An exposed β-strand edge bordered by nonpolar and charged side chains poses a chemical problem: a binder that covers it must compensate for the water it strips from every polar group. Here the edge belongs to a yjgF-family translation initiation inhibitor from Nectriaceae, and the binder is a 65-residue miniprotein. All structures and binding effects here are computed, not measured.

Target sequence: MSAKAVFSPDAPNPPPFLSQALAIGNPVFCSGQVAIDPKTGAMIGGSVGDRTKRIMLNLSAVLNAAGSSLDRIVKANIYLTNIKDFAEVNEARTCVGVAELPLGTDVEIECAASRGSRRRNNRGL

Starting binder: MYEIEITLTYLDEPDPDGAPDEVRALLRKFAKLIIKFGDDDDLDNWIPTYEWLGGNTYRMTLRRR

Predicted complex (target, then binder):
């Protein structure tokens, strides 16, 4: 079974030695995404919630290019560099005696999703 | 049966006094985002189970009701 590299222009360009995702038959395995704006190539500022939303948009673009979607995610791995700051905020825009999480790569998300045949796509109706 | 598996790993030093509650809150927050972005669904329609995998790694498994 051969892997197929996935590319979307609507997600950040990957480094030369990495694909945005690999599709291997039914599953697609997305590389980790950080909150880089694909149009500017820069990490977005704001809150941890804002950065997480950017990450989900980047994952959505990659999954769509693979014939998948966010609602087909079956596994997600979330990596945080500073759980204490993030946990104390509790809500991305709420601060209780602590600063917001540092900018940059404080959160990274990778995921695996199904693709191809879907139970509730047009084939099932 | 459809399941979503979410694993959280943190790289800073753990806070043993607060980590389990804090980790569950973070997992629920990320689960809400994943479910909301995917199908505009509500986490309340999902049954969570939590598992410590050792070290700074925790897993939430969600099963749709």
């Amino acid at each position: 079974m051969s892997a197929k590299a996935v590319f979307s222009p609507d997600a950040p360009n990957p480094p030369p030695f990495l694909s945005q995702a690999l599709a291997i038959g039914n599953p697609v395995f997305c590389s980790g995404q950080v909150a880089i704006d694909p149009k500017t190539g820069a990490m977005i500022g704001g809150s941890v919630g804002d950065r997480t939303k950017r990450i989900m948009l980047n994952l959505s673009a990659v999954l769509n290019a693979a014939g998948s979607s966010l609602d087909r995610i079956v596994k997600a791995n979330i990596y945080l560099t500073n759980i204490k700051d993030f946990a104390e905020v509790n809500e991305a825009r709420t601060c209780v005696g602590v600063a917001e999480l540092p900018l940059g790569t404080d959160v990274e998300i990778e995921c695996a999703a199904s693709r191809g045949s879907r139970r509730r796509n047009n084939r099932g109706l | 049966m459809y399941e979503i598996e979410i694993t959280l790993t943190y790289l800073d030093e753990p806070d043993p006094d607060g980590a389990p509650d804090e980790v569950r809150a973070l997992l629920r927050k990320f689960a809400k985002l994943i479910i909301k972005f995917g199908d505009d669904d509500d986490l309340d329609n999902w049954i969570p189970t939590y598992e410590w995998l050792g070290g700074n790694t925790y897993r939430m498994t969600l099963r749709r009701r």

The binder's first strand pairs with target V74 through L80, and its first helix lies alongside. Each candidate is compared with the baseline, the best design so far.

## Candidate 1

Q: What does F30→N do in the binder's helix?

A: The calculation strongly disfavors it. F30 lies against target I78, L80, F86, V107 and I109, whereas the mutant has no reliable placement. A small polar amide is probably a poor substitute for a ring in this oily patch.

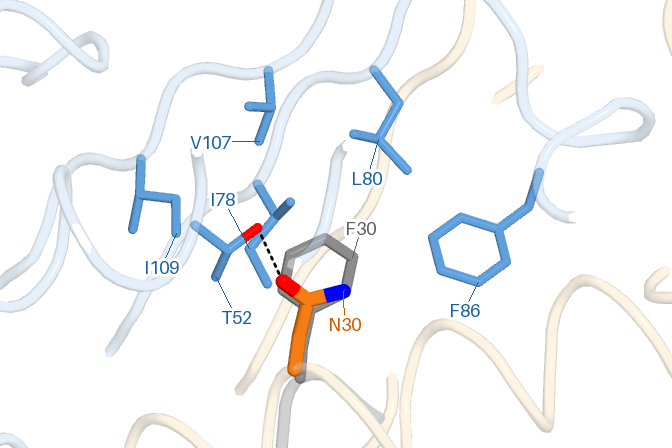
F30→N near target I78, L80 and F86, with the old side chain gray, the new one orange and target residues blue. The close-ups each come from a single predicted structure, whose polar contacts are dashed; some don't hold up in repeat predictions, and the text doesn't count them.

## Candidate 2

Q: How does E5→K/D39→L fare?

A: Predicted affinity is lower. Binder strand residue E5 forms a salt bridge with target K75, while helix residue D39 sits near the like-charged target D71. No dependable complex emerges. Placing lysine beside lysine may outweigh any relief at position 39, but neither mutation is tested alone.

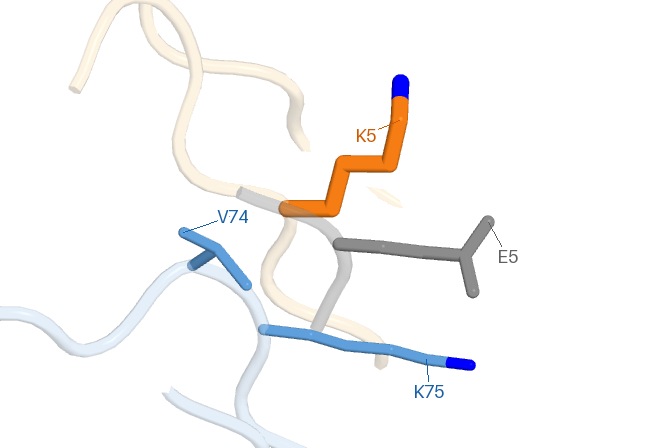
E5→K beside target V74 and K75.

## Candidate 3

Q: What follows from K29→N in the helix?

A: It is predicted to stabilize the complex and joins the baseline. K29 only grazes target F86 and N90, and N29 has no lasting contact. The repulsive approach of binder D39 to target D71 disappears, so the benefit may be indirect.

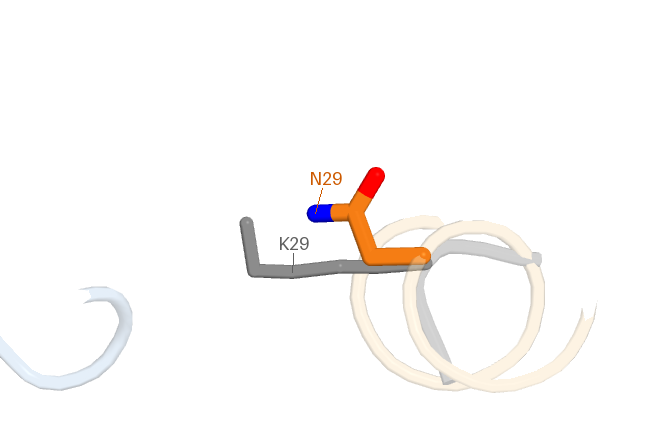
K29→N, with the old binder laid onto the new pose.

## Candidate 4

Q: What is the effect of E5→Q/I34→M?

A: Predicted affinity is much lower, and the binder's position becomes uncertain. Neutral glutamine cannot keep E5's salt bridge to target K75, and flexible methionine replaces a branched helix residue touching target I73. Either change could be responsible.

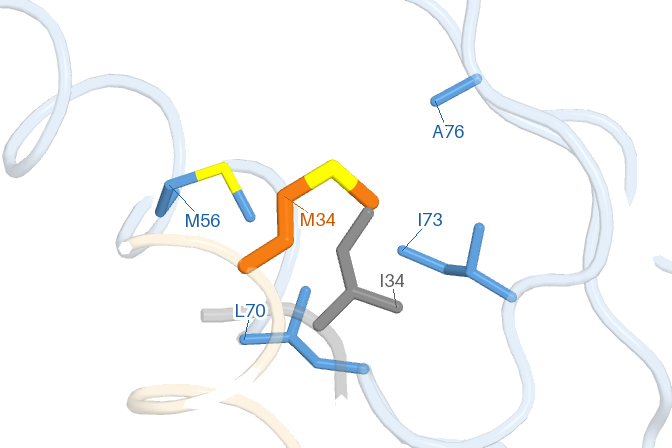
I34→M among target M56, L70, I73 and A76.

## Candidate 5

Q: How does the helix take E22→L?

A: The calculation strongly favors it, and it is carried forward. E22 has no consistent partner, but L22 meets target I83, F86 and A87. Binder D12 also gains a hydrogen bond to the backbone of target K84. Covering nonpolar surface with leucine plausibly explains the gain.

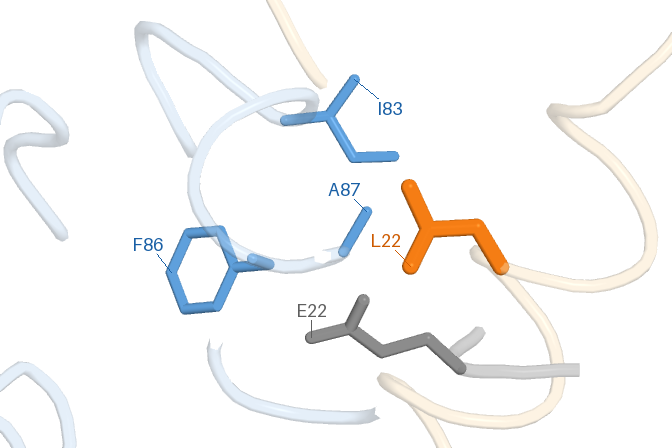
E22→L beside target I83, F86 and A87.

## Candidate 6

Q: With L22 in place, what does F30→N do?

A: It is again predicted to destabilize the complex greatly. The baseline ring contacts target T52, I78, L80, F86 and V107, and without it no trustworthy arrangement is found. L22 apparently cannot make up for that loss.

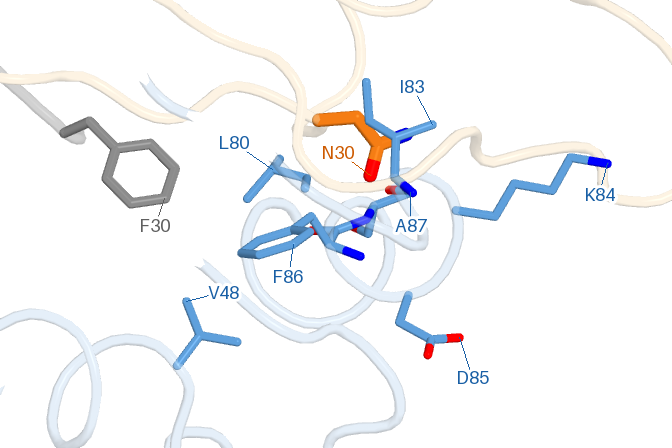
F30→N laid onto the earlier design's pose, with target V48, L80, I83 and F86.

## Candidate 7

Q: What happens with L26→F, one helical turn from L22?

A: Predicted affinity falls sharply. Phenylalanine keeps leucine's contacts with target I83 and F86 and adds I78 and L80. However, the binder moves: its F30 leaves target L80, and its D12 loses hydrogen bonds to the backbone of target I83 and K84. The extra bulk seems to displace its neighbors.

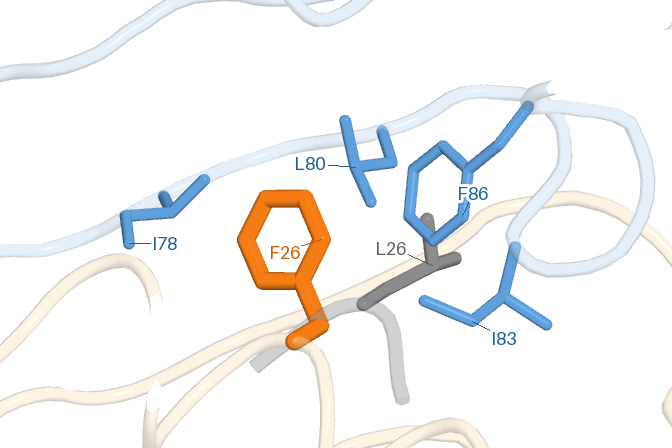
L26→F among target I78, L80, I83 and F86.

## Candidate 8

Q: What about the helix pair L26→A/R28→K?

A: The pair is disfavored by the calculation. A26 retains target F86 but loses I83, and as the binder shifts, its L22 leaves target F86. Position 28 has no stable contact before or after, making the smaller side chain at 26 the likelier cause.

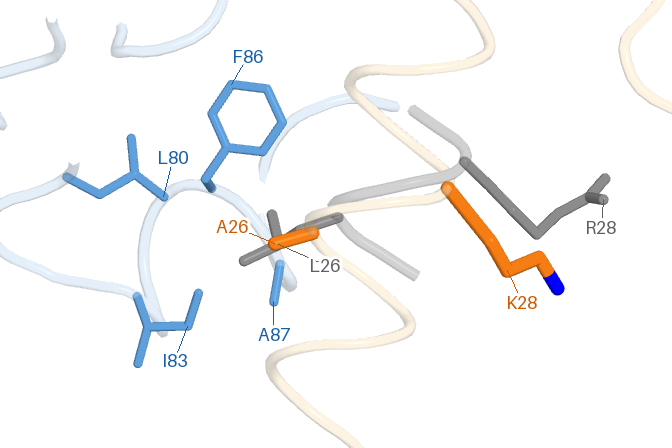
L26→A/R28→K with target L80, I83, F86 and A87.

## Candidate 9

Q: Does Y2→K, early in the first strand, matter?

A: Predicted affinity is essentially unchanged, so the baseline stays. Unlike the unengaged Y2, K2 hydrogen-bonds to the backbone of target D71, but binder L8 loses contact with target I78. These effects may cancel.

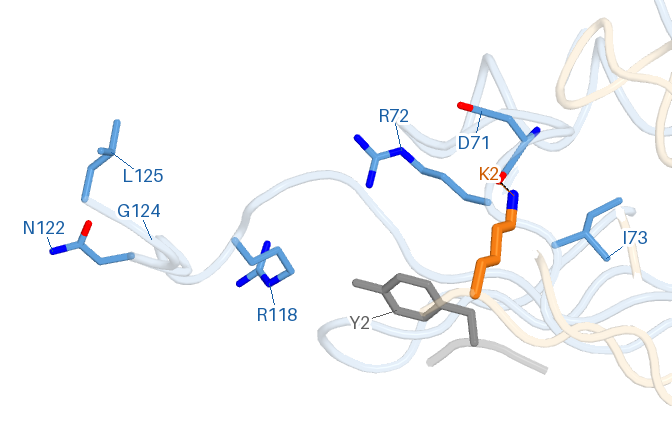
Y2→K near target D71, R72 and I73.

## Candidate 10

Q: How does that strand respond to Y2→V/L8→A?

A: The calculation heavily disfavors the pair. Position 2 remains unengaged, while A8 merely brushes target I78, where L8 rests against both I78 and L80. The binder shifts, and its D12 loses hydrogen bonds. Lost packing at position 8 is the likely cause, though it is not isolated.

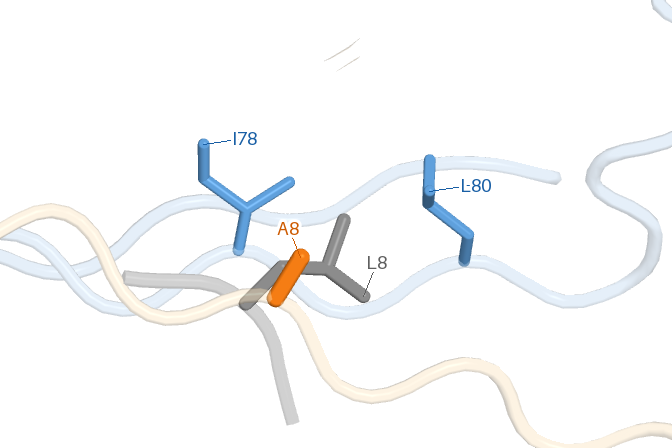
L8→A beside target I78 and L80.

## Candidate 11

Q: What does K36→I do in the helix?

A: It is predicted to destabilize the complex. K36 lies against target D71, whereas I36 finds no regular partner, and binder L22 and L26 slide off target I83. Lysine may suit this acidic neighbor better than a hydrocarbon does.

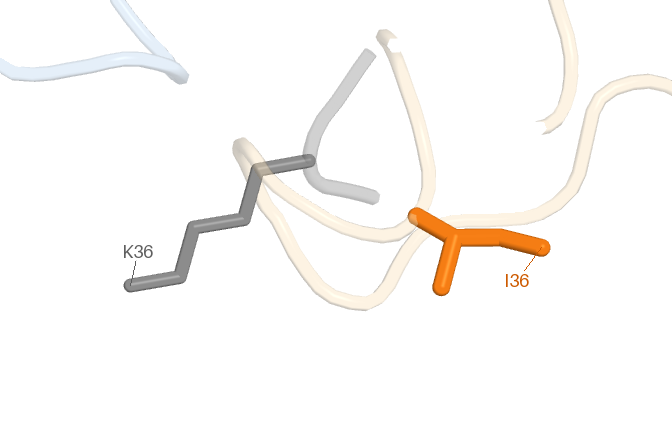
K36→I, with the old binder laid onto the new pose.

## Candidate 12

Q: How does I34→F compare with the baseline?

A: Predicted affinity is lower. Both side chains touch target M56, A76, I78 and I109, so the contacts do not explain the difference. The flat ring may simply fit less well.

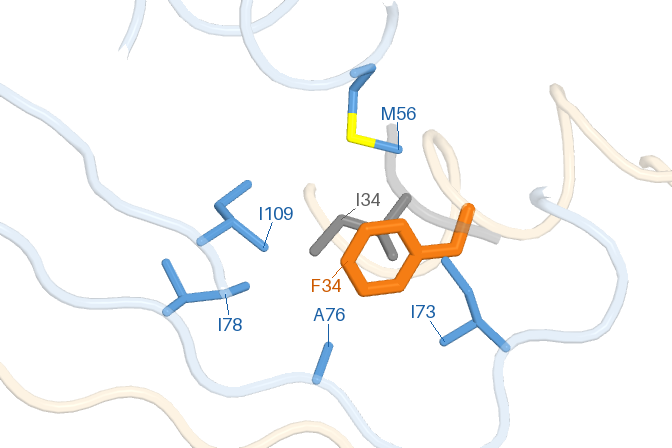
I34→F among target M56, A76, I78 and I109.

## Candidate 13

Q: What comes of D12→E, in the loop after the first strand?

A: The calculation disfavors it. D12 hydrogen-bonds to the backbone of target T81, I83 and K84 and rests against N82 and I83. E12 holds none of these contacts, and the binder moves. Since the charge is unchanged, the extra methylene probably spoils the geometry.

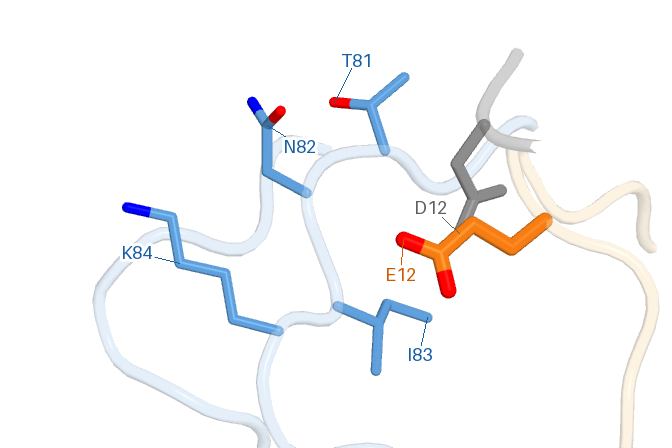
D12→E beside target T81, N82, I83 and K84.

## Candidate 14

Q: What does L26→A do alone?

A: Predicted affinity is far lower. A26 still reaches target I83 and F86 and adds A87, but the binder shifts, its L8 leaving target I78 and its L22 leaving target F86. Given the phenylalanine result, leucine appears to set the helix's spacing. The contacts do not explain why the loss is milder with R28→K.

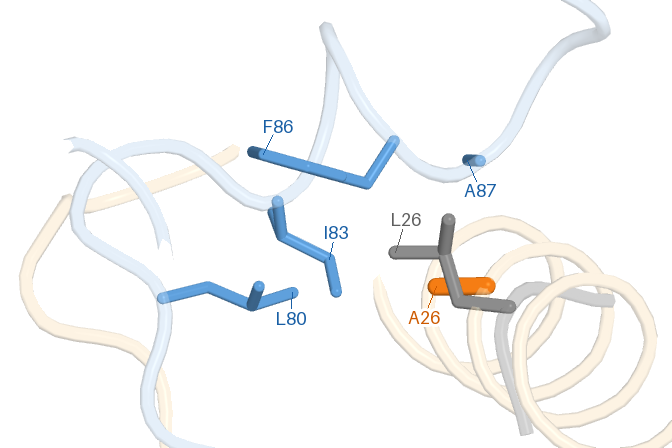
L26→A near target L80, I83, F86 and A87.

## Candidate 15

Q: How does I34→Y fare?

A: It is predicted to destabilize the complex severely. Of target M56, A76, I78 and I109, tyrosine retains only M56, and binder F30 moves off target L80 and V107. Phenylalanine costs less here, suggesting that the hydroxyl is hard to accommodate in nonpolar surroundings.

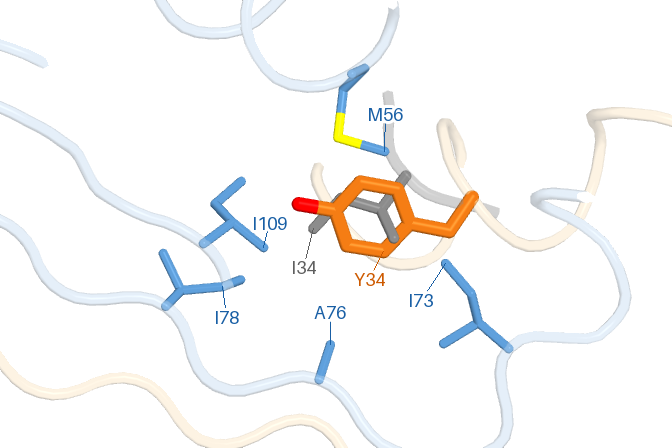
I34→Y among target M56, A76, I78 and I109.

## Candidate 16

Q: What is the effect of D39→F/G55→D?

A: The pair is favored by the calculation and becomes the baseline. D39 has no persistent contact, whereas F39 lies against target D71 and I73. Loop position 55 stays unengaged. The binder resettles, bringing its Y10 against target L80 and F86 while its D12 and L22 lose some contacts. The new ring plausibly drives the gain, but the mutations are not tested separately.

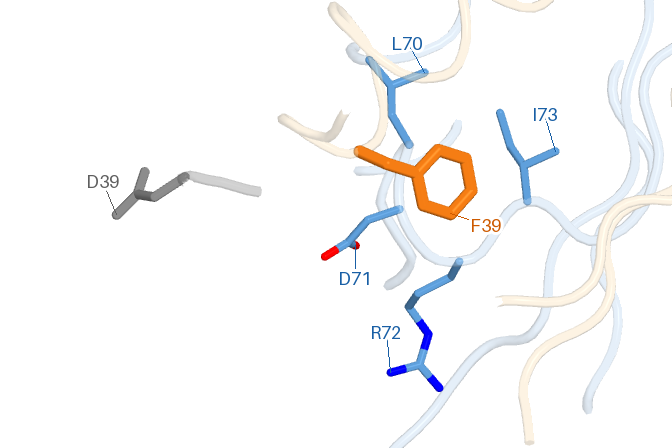
D39→F near target L70, D71, R72 and I73, with the old binder laid onto the new pose.

## What this target wants

The best design carries K29→N/E22→L/D39→F/G55→D. Its predicted affinity is much higher than the starting binder's, and its interface is modelled with confidence.

Final binder: MYEIEITLTYLDEPDPDGAPDLVRALLRNFAKLIIKFGFDDDLDNWIPTYEWLGDNTYRMTLRRR

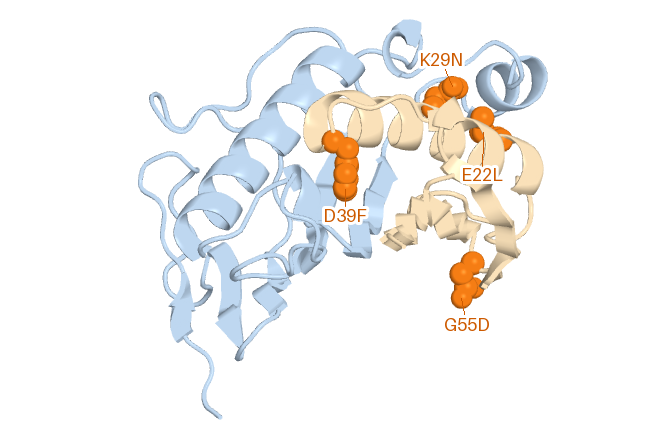
The final complex, with the target pale blue, the binder pale orange and side chains that differ from the start as orange spheres.

The predictions favor a binder strand whose positions 5, 7, 9 and adjoining 11 pair with the backbone of target V74 through L80. Binder L8 covers target I78 and L80, and acidic E5 faces target K75, although both are changed only alongside other mutations. In the following loop, short aspartate is preferred to glutamate at 12.

On the helix, they favor nonpolar side chains of fitting size: leucines at 22 and 26, phenylalanine at 30, isoleucine at 34 and probably a ring at 39. In the final model, binder L22 meets target F86 and V89, L26 has moved to target V96 and L101, and F30 covers target I78, L80 and V107. Binder L33 and F37 add untested packing. Polar residues also have a place, with asparagine preferred to lysine at 29 and lysine to isoleucine at 36.

The predictions argue against a small polar residue at 30, alanine or phenylalanine at 26, aromatic rings at 34 and, less certainly, trimming L8 or removing the negative charge at 5.